The target is cold shock protein CspA from Alphaproteobacteria: MATGTVKWFNATKGYGFIQSDSGGKDVFLHISAVERAGLSTVNEGAKVSFDVMSNRGKESAENLKVL

The starting binder is this nanobody, numbered sequentially along its chain: EVQLVESGGGLVQPGGSLRLSCAASGRTSNIIVMAWYRQAPGKGRELVAGIFLGVLTYYADSVKGRFTISRDNAKNTLYLQMNSLRPEDTAVYYCVADVQRRGSSSLYPSDLVEYWGQGTLVTVSS

The two are predicted to dock like this:
Amino acid sequence: MATGTVKWFNATKGYGFIQSDSGGKDVFLHISAVERAGLSTVNEGAKVSFDVMSNRGKESAENLKVL
Amino acid sequence: EVQLVESGGGLVQPGGSLRLSCAASGRTSNIIVMAWYRQAPGKGRELVAGIFLGVLTYYADSVKGRFTISRDNAKNTLYLQMNSLRPEDTAVYYCVADVQRRGSSSLYPSDLVEYWGQGTLVTVSS
Repeated sequence: MATGTVKWFNATKGYGFIQSDSGGKDVFLHISAVERAGLSTVNEGAKVSFDVMSNRGKESAENLKVL
Repeated sequence: EVQLVESGGGLVQPGGSLRLSCAASGRTSNIIVMAWYRQAPGKGRELVAGIFLGVLTYYADSVKGRFTISRDNAKNTLYLQMNSLRPEDTAVYYCVADVQRRGSSSLYPSDLVEYWGQGTLVTVSS
């Protein structure tokens, strides 16, 4: 479980990025993770918790929750 | 710079199938997203299906189970297999790529360039 801040999210394009509190590379946020959290979108600057999932070397946020 | 060339559109009867292709050329190593959008007459453009980070697939609810997106990484070609077509699938279909600017250390929207193909018309009519 990691925490961070939504850097940006574009619901029309279906993706954005999270700036992790631990530093390092931004974490990709896909619209499917936002929808599974019961949301249609998330705002820039929102504080979130999430898990980082790796798929063939590519990381993305899952189990998203707005804090 | 990325160029996108679409093919495969046409006229098809309801229940039929079409396969759209989009050949990408240029600096394709920086592509983050490749996707199909469509625009029906009198409507805005909508995301139909996408491949994100080369691994995550997405389908709009209206096409789930009927459309399959795929990519041949060796040929840098994006495909959309459209089955069980309906008249409401009639639209101009666009191939779109979001590309990270070379040398960018960040992923703000200003660090991404959006490239669009010219579109290919799909008409589903009896």

All structures here are computed models, and all binding outcomes are predictions drawn from them, not measurements.

Problem 1. In the binder's CDR3, Asp98 forms a salt bridge with target Lys13 and a hydrogen bond with target Tyr15, while Pro109 rests on target Trp8. What follows from Asp98→Trp/Pro109→Tyr?

Solution. Predicted affinity decreases sharply, and the variant cannot be placed reliably on the target. Losing the aspartate's polar contacts could be responsible, as could crowding by either new ring. The starting design remains the parent, the best design so far, on which the next variant is built.

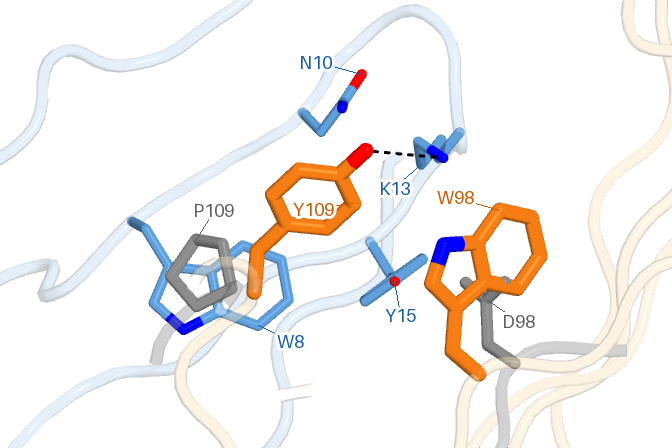
Binder swaps Asp98→Trp/Pro109→Tyr with target Trp8, Asn10, Lys13 and Tyr15, showing old side chains in gray, new ones in orange and target residues in blue. The close-ups each come from a single predicted structure, whose polar contacts are dashed; the discussion ignores those that don't recur across predictions.

Problem 2. Binder Tyr108, in CDR3, lies against target Lys7. How does Tyr108→Val compare with the parent?

Solution. Predicted binding is essentially unchanged, so the parent stays. Valine still reaches Lys7, which suggests that this contact does not require an aromatic ring.

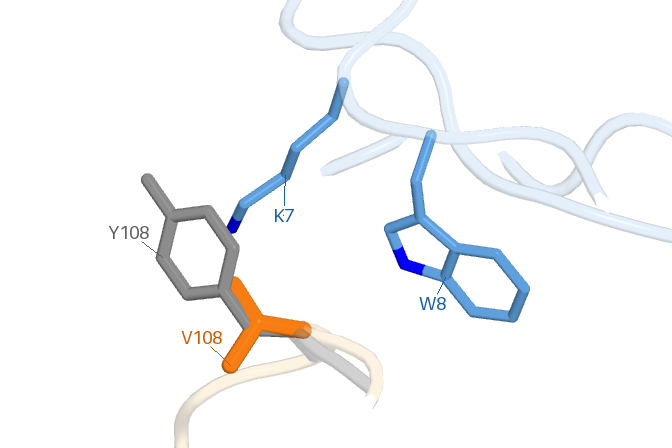
Binder Tyr108→Val beside target Lys7 and Trp8.

Problem 3. Val33, in the binder's CDR1, touches the ring of target Tyr15. What does Val33→Pro do?

Solution. The calculation disfavors the swap, and it is dropped. No dependable binding arrangement emerges, so the new contacts are unknown. Proline restricts the backbone and removes its amide hydrogen, which may distort this part of the binder.

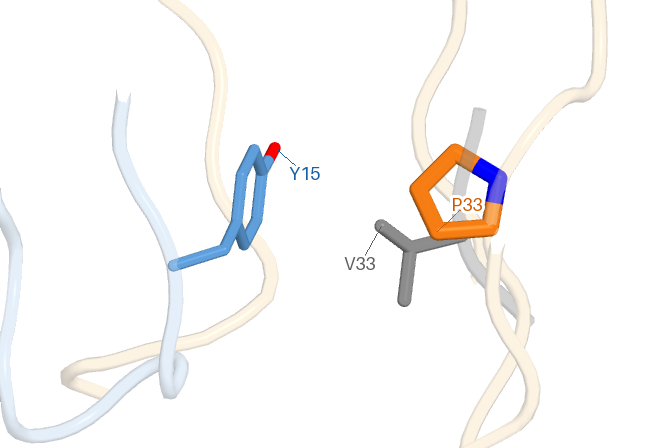
Binder Val33→Pro near target Tyr15, with the variant laid onto the parent's pose.

Problem 4. Binder Leu112, in CDR3, sits against target Trp8 and Tyr15. How does Leu112→Tyr fare?

Solution. Predicted affinity holds about level, and leucine is retained. Tyrosine keeps Trp8 and trades Tyr15 for target Phe17, while binder Leu56 and Leu107 pick up target His30 and Asp26, respectively. The gains and the loss may simply offset each other.

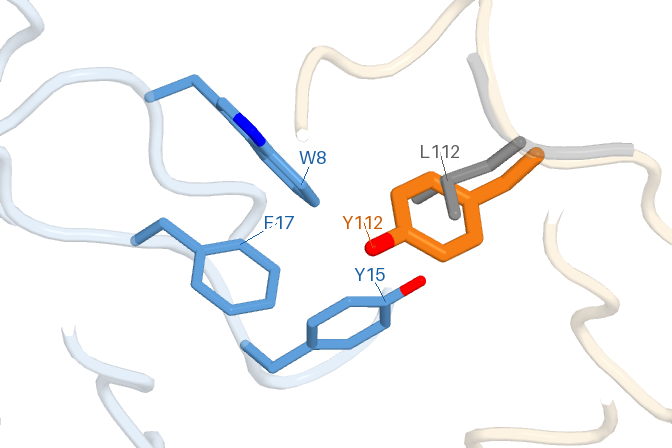
Binder Leu112→Tyr among target Trp8, Tyr15 and Phe17.

Problem 5. Gly54, in the binder's CDR2, only grazes target Arg56. What is the effect of Gly54→Ser?

Solution. The calculation has no real preference, and the parent stands. Serine finds no lasting partner on the target, so a small neutral side chain seems to be tolerated without contributing.

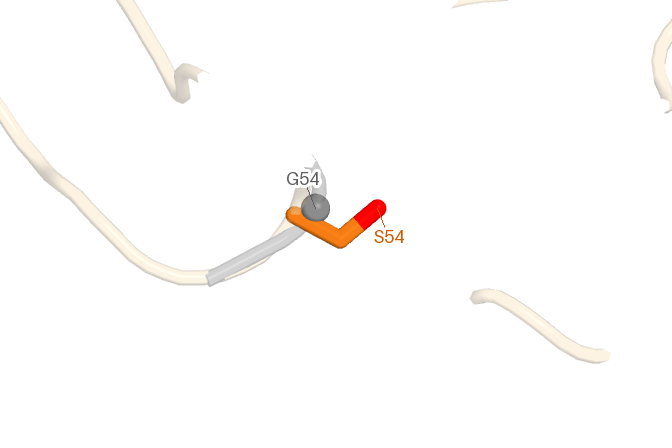
Binder Gly54→Ser, with no target residue close enough to draw.

Problem 6. Binder Phe52, in CDR2, nestles among target Tyr15, Phe28 and His30. What happens with Phe52→Val?

Solution. Predicted binding is reduced, and the swap is set aside. The modeled placement is too uncertain to read contacts from, but valine is probably too short to span three target rings as phenylalanine does.

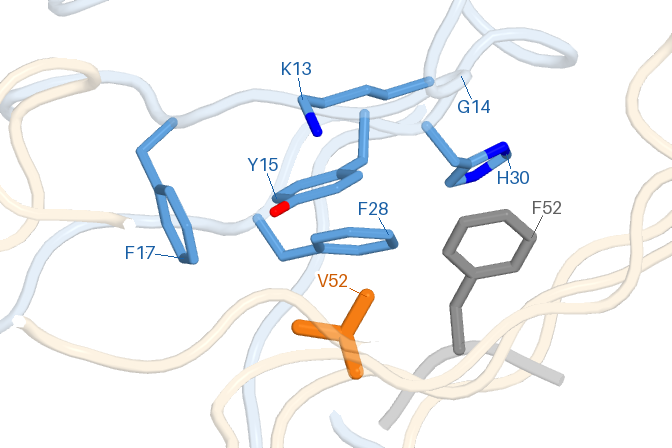
Binder Phe52→Val with target Tyr15, Phe17, Phe28 and His30.

Problem 7. Binder Leu53, also in CDR2, contacts target Phe28 and Lys58. Where does Leu53→Gln rank?

Solution. Predicted affinity is about the same, so leucine stays. Glutamine touches the same two residues, suggesting that a flexible, uncharged side chain of similar size can stand in here.

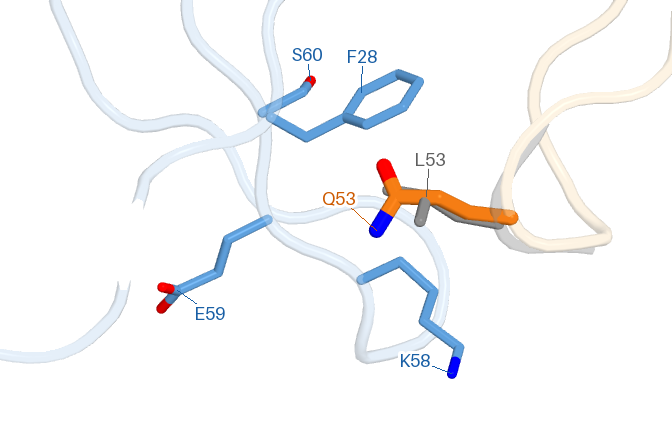
Binder Leu53→Gln with target Phe28, Lys58, Glu59 and Ser60.

Problem 8. Binder Pro109 leans on target Trp8 from CDR3. What comes of Pro109→Val?

Solution. Predicted affinity increases, and this variant becomes the parent. Valine still meets Trp8. Elsewhere, binder Leu56 gains contact with target His30, and binder Leu107 loses its backbone hydrogen bond to Trp8. These contacts do not clearly explain the gain, though removing proline's constraint may let the loop settle more comfortably.

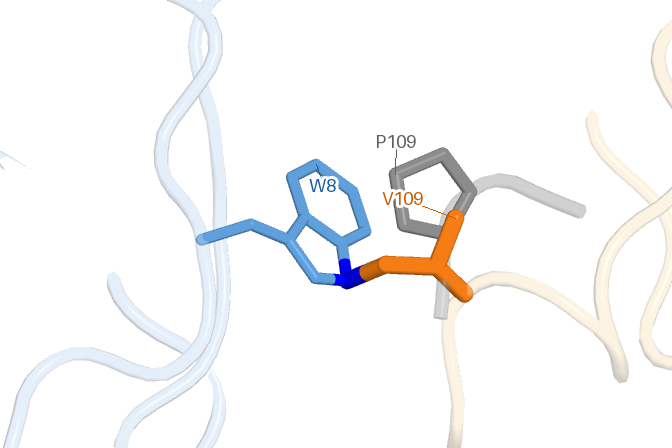
Binder Pro109→Val beside target Trp8.

Problem 9. In the binder's CDR2, Phe52 touches target Tyr15, Phe28 and His30, and Tyr58 touches target His30 and Ile31. How does Phe52→Tyr/Tyr58→Arg compare?

Solution. Predicted binding is greatly improved, and both swaps enter the parent. Tyr52 keeps all three ring contacts, adds target Gly14 and forms a hydrogen bond with the backbone of target Lys13. Arg58 retains only Ile31. Binder Ile32 now reaches target Phe28, and binder Leu107 regains its hydrogen bond. A hydroxyl that anchors an already well-fitted ring is a plausible cause, but the two swaps' shares cannot be separated.

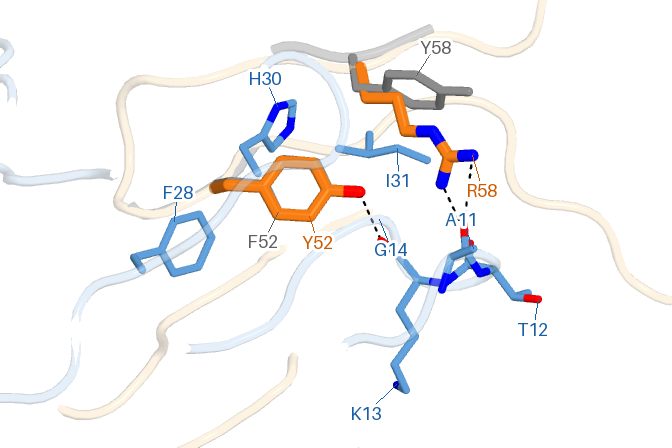
Binder Phe52→Tyr/Tyr58→Arg with target Lys13, Gly14, Phe28, His30 and Ile31.

Problem 10. Binder Val55, in CDR2, lies against target Asn55, Arg56 and Lys58, while binder Arg58 meets Ile31 on a target helix. What does Val55→Gln/Arg58→Leu do?

Solution. The variant is strongly disfavored by the calculation and is not kept. Gln55 touches target Asn55 and hydrogen-bonds to its backbone, but leaves the other two residues. Leu58 still meets Ile31. The cost may come from losing valine's compact fit, arginine's charge or both.

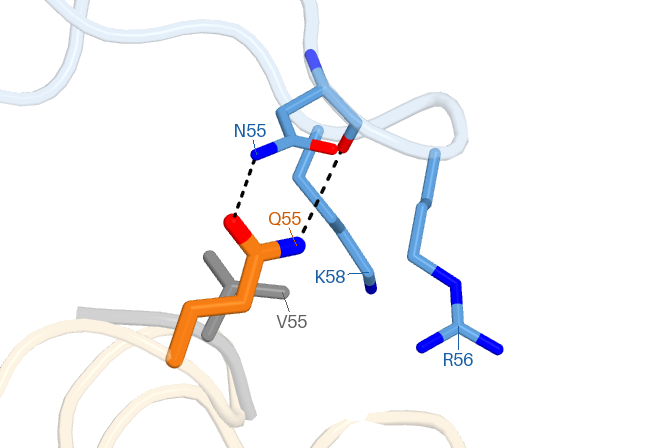
Binder Val55→Gln with target Asn55, Arg56 and Lys58.

Problem 11. Binder Leu53 still sits against target Phe28 and Lys58. What is expected of Leu53→Phe?

Solution. Predicted affinity decreases steeply, and the parent is retained. Phenylalanine keeps both partners, but binder Ile32 parts from target Phe28, binder Val55 parts from target Lys58, and binder Leu107 loses its hydrogen bond. The larger, rigid ring may push the surrounding interface out of position.

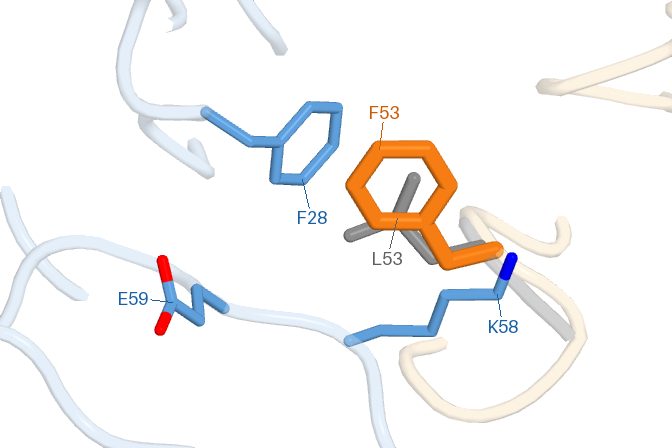
Binder Leu53→Phe with target Phe28, Lys58 and Glu59.

Problem 12. Binder Val55 contacts target Asn55, Arg56 and Lys58. How does Val55→Lys fare?

Solution. Predicted binding is reduced, so valine stays. Lysine merely brushes Asn55. The binder's CDR3 contacts also shift: Ser110 gains target Trp8, Phe17 and Asp26, while binder Leu107 and Tyr108 lose contacts. Like glutamine, lysine may be too long to sit where valine does, and the nearby positive charges probably repel it.

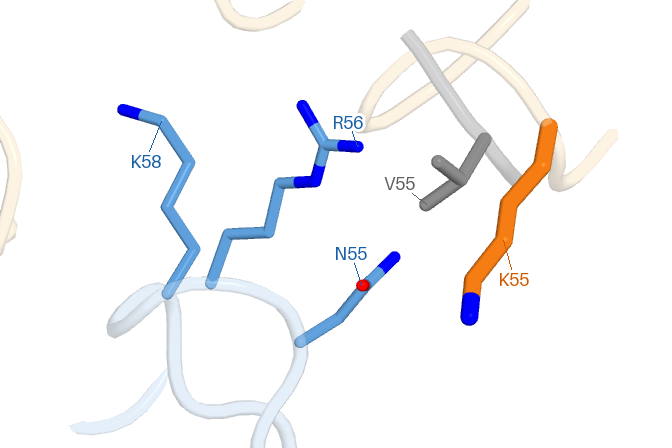
Binder Val55→Lys with target Asn55, Arg56 and Lys58.

Problem 13. Binder Tyr52 bonds to the backbone of target Lys13 and touches target Gly14, Tyr15, Phe28 and His30. Binder Arg58 touches target Ile31. What follows from Tyr52→Gln/Arg58→Gly?

Solution. There is a large decrease in predicted affinity, and neither swap is kept. Gln52 still contacts the three rings and hydrogen-bonds to His30, but the bond to Lys13 is gone. Gly58 makes no consistent contact, and binder Val55 slips off target Lys58. Glutamine may be a poor substitute for a broad ring, although removing arginine could matter as much.

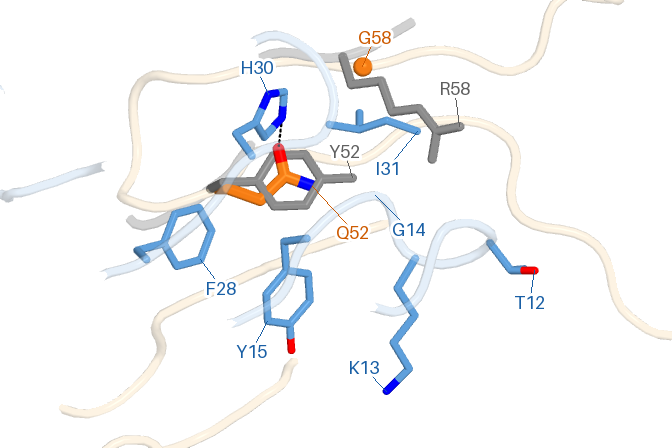
Binder Tyr52→Gln/Arg58→Gly with target Lys13, Tyr15, Phe28, His30 and Ile31.

Problem 14. The same binder Tyr52 links the target's Lys13 backbone to its cluster of rings. What does Tyr52→Pro do alone?

Solution. The calculation heavily disfavors it, leaving the parent in place. Proline touches target Phe28 and His30 but gives up Gly14, Tyr15 and the Lys13 hydrogen bond. Together with the valine and glutamine variants, this suggests that the position needs an aromatic side chain's reach and flat surface. Proline may also strain the backbone.

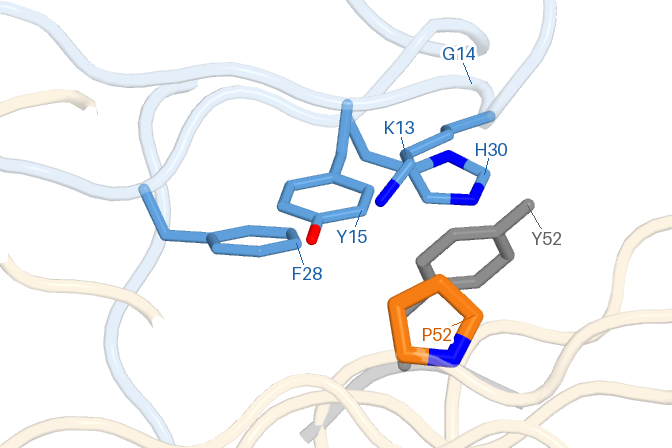
Binder Tyr52→Pro with target Lys13, Gly14, Tyr15, Phe28 and His30.

Problem 15. Binder Leu53 meets target Phe28 and Lys58, whereas Ser105 in CDR3 has no regular target partner. Where does Leu53→Trp/Ser105→Thr rank?

Solution. Predicted binding is much reduced, and the variant is discarded. Trp53 keeps both partners, adds target Phe17 and hydrogen-bonds to the backbone of target Glu59, while Thr105 stays unengaged. However, binder Ile32 and Val55 lose the same contacts as with phenylalanine. Excess bulk at position 53 is again a likely cause, though an effect of threonine cannot be excluded.

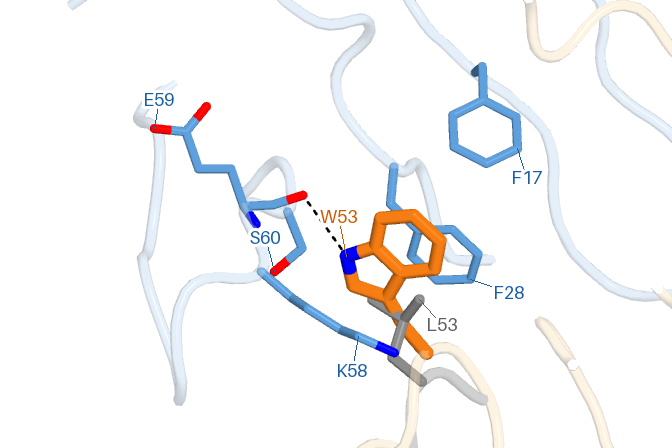
Binder Leu53→Trp with target Phe17, Phe28, Lys58 and Glu59.

Problem 16. Binder Leu53 has one aromatic partner, target Phe28, and one positively charged partner, target Lys58. What happens with Leu53→Asp?

Solution. Predicted affinity decreases markedly, so leucine remains. Aspartate touches Lys58 without forming a salt bridge, and both it and binder Ile32 lose Phe28. Unlike glutamine, this short, charged side chain appears unable to cover the ring, and it is probably costly to strip of water.

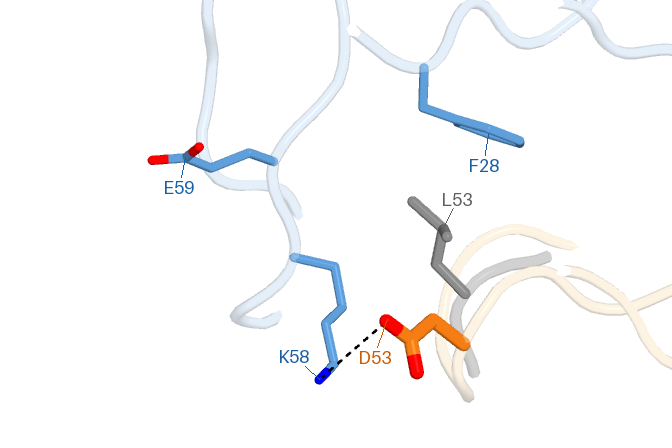
Binder Leu53→Asp with target Phe28, Lys58 and Glu59.

Problem 17. Binder Gly54, in CDR2, makes only glancing contact with target Arg56. What happens with Gly54→Asp?

Solution. The calculation favors the swap, which joins the parent. Asp54 forms a salt bridge with target Lys58. Since serine made no difference here, the negative charge is the likely source of the gain. Binder Ile32 loses target Phe28 and binder Leu107 loses its hydrogen bond, so neither contact appears essential.

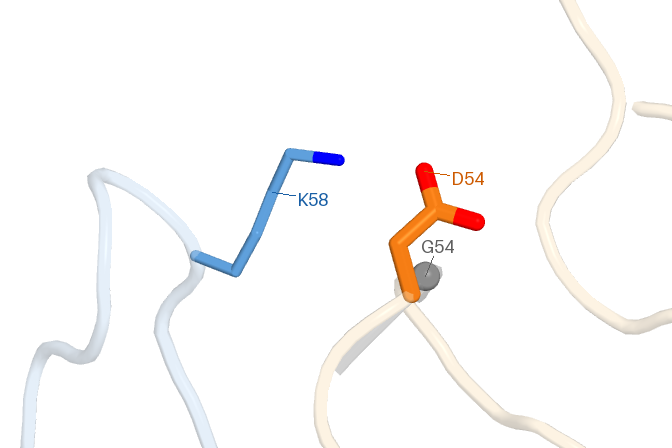
Binder Gly54→Asp beside target Lys58.

Problem 18. Binder Val109, in CDR3, rests on target Trp8. How does Val109→Asp compare?

Solution. Predicted binding is about unchanged, and valine is kept. Aspartate has no persistent target contact, while binder Val33 gains target Phe28. Touching Trp8 from this position thus seems dispensable, which fits the idea that valine's earlier benefit came from replacing proline.

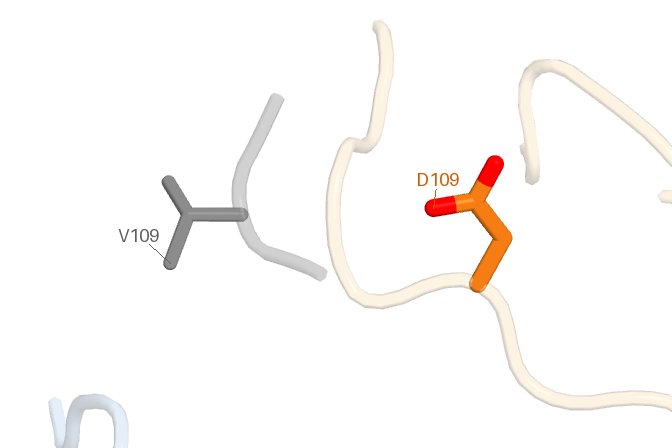
Binder Val109→Asp, with the parent laid onto the new pose and no target residue near enough to draw.

Problem 19. Binder Asp54 pairs with target Lys58, and binder Val109 touches target Trp8. What comes of Asp54→Pro/Val109→Thr?

Solution. Predicted affinity decreases greatly, and the parent stands. Pro54 has no stable target contact, binder Val55 also loses Lys58, and Thr109 only skims target Phe17 and Asp26. Because position 109 tolerated aspartate, the lost salt bridge and a stiffened CDR2 are the likelier causes, though neither swap is tested alone.

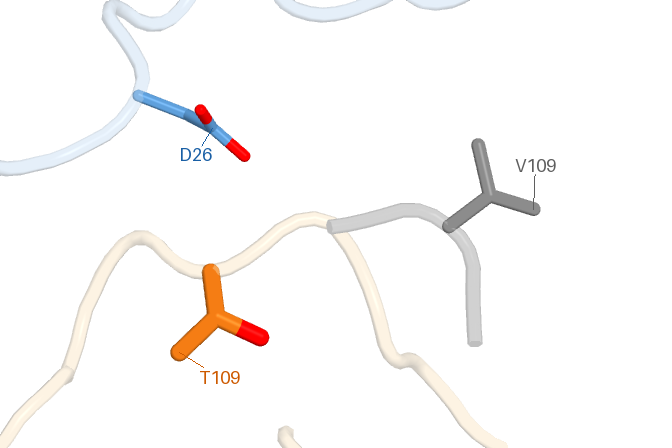
Binder Val109→Thr near target Asp26, with the parent laid onto the new pose.

The best design overall carries Phe52→Tyr/Gly54→Asp/Tyr58→Arg/Pro109→Val, and its predicted binding is far better than that of the start: EVQLVESGGGLVQPGGSLRLSCAASGRTSNIIVMAWYRQAPGKGRELVAGIYLDVLTRYADSVKGRFTISRDNAKNTLYLQMNSLRPEDTAVYYCVADVQRRGSSSLYVSDLVEYWGQGTLVTVSS

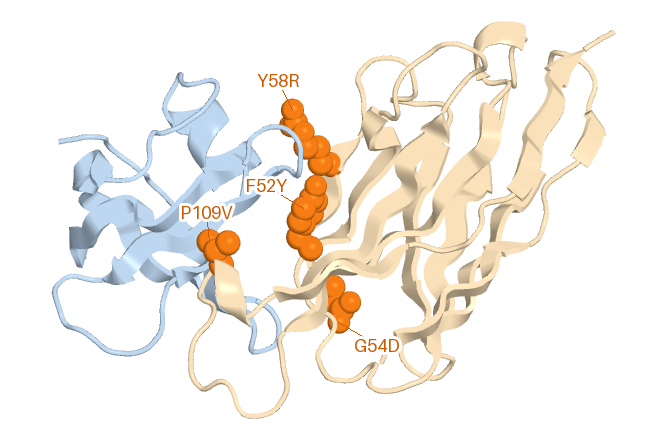
The whole final complex, with the target in pale blue, the binder in pale orange and side chains that differ from the start as orange spheres.

The final interface is modeled with confidence, and the predictions favor a binder that covers CspA's exposed aromatic rings and pairs with the charges around them. In CDR2, they favor tyrosine at 52, lying on target Tyr15, Phe28 and His30 while bonding to the Lys13 backbone. Beside it they favor a medium-sized, uncharged residue at 53, aspartate at 54 for target Lys58, and compact valine at 55. Binder Arg58 touches target Ile31 and, in the final model, forms a salt bridge with target Glu35, although its own contribution is never isolated.

Outside CDR2, binder Val33 covers target Tyr15, and binder Asp98 and Glu114 both pair with target Lys13. Binder positions 108 and 112 are more forgiving, accepting an aliphatic side chain or tyrosine. At 109, valine is preferred to proline, and aspartate does about as well as valine.

The predictions argue against removing the ring at 52, placing a large ring or aspartate at 53, placing lysine at 55, and introducing proline at 33, 52 or probably 54. A new hydrogen bond is no guarantee of higher predicted affinity when the surrounding fit is lost.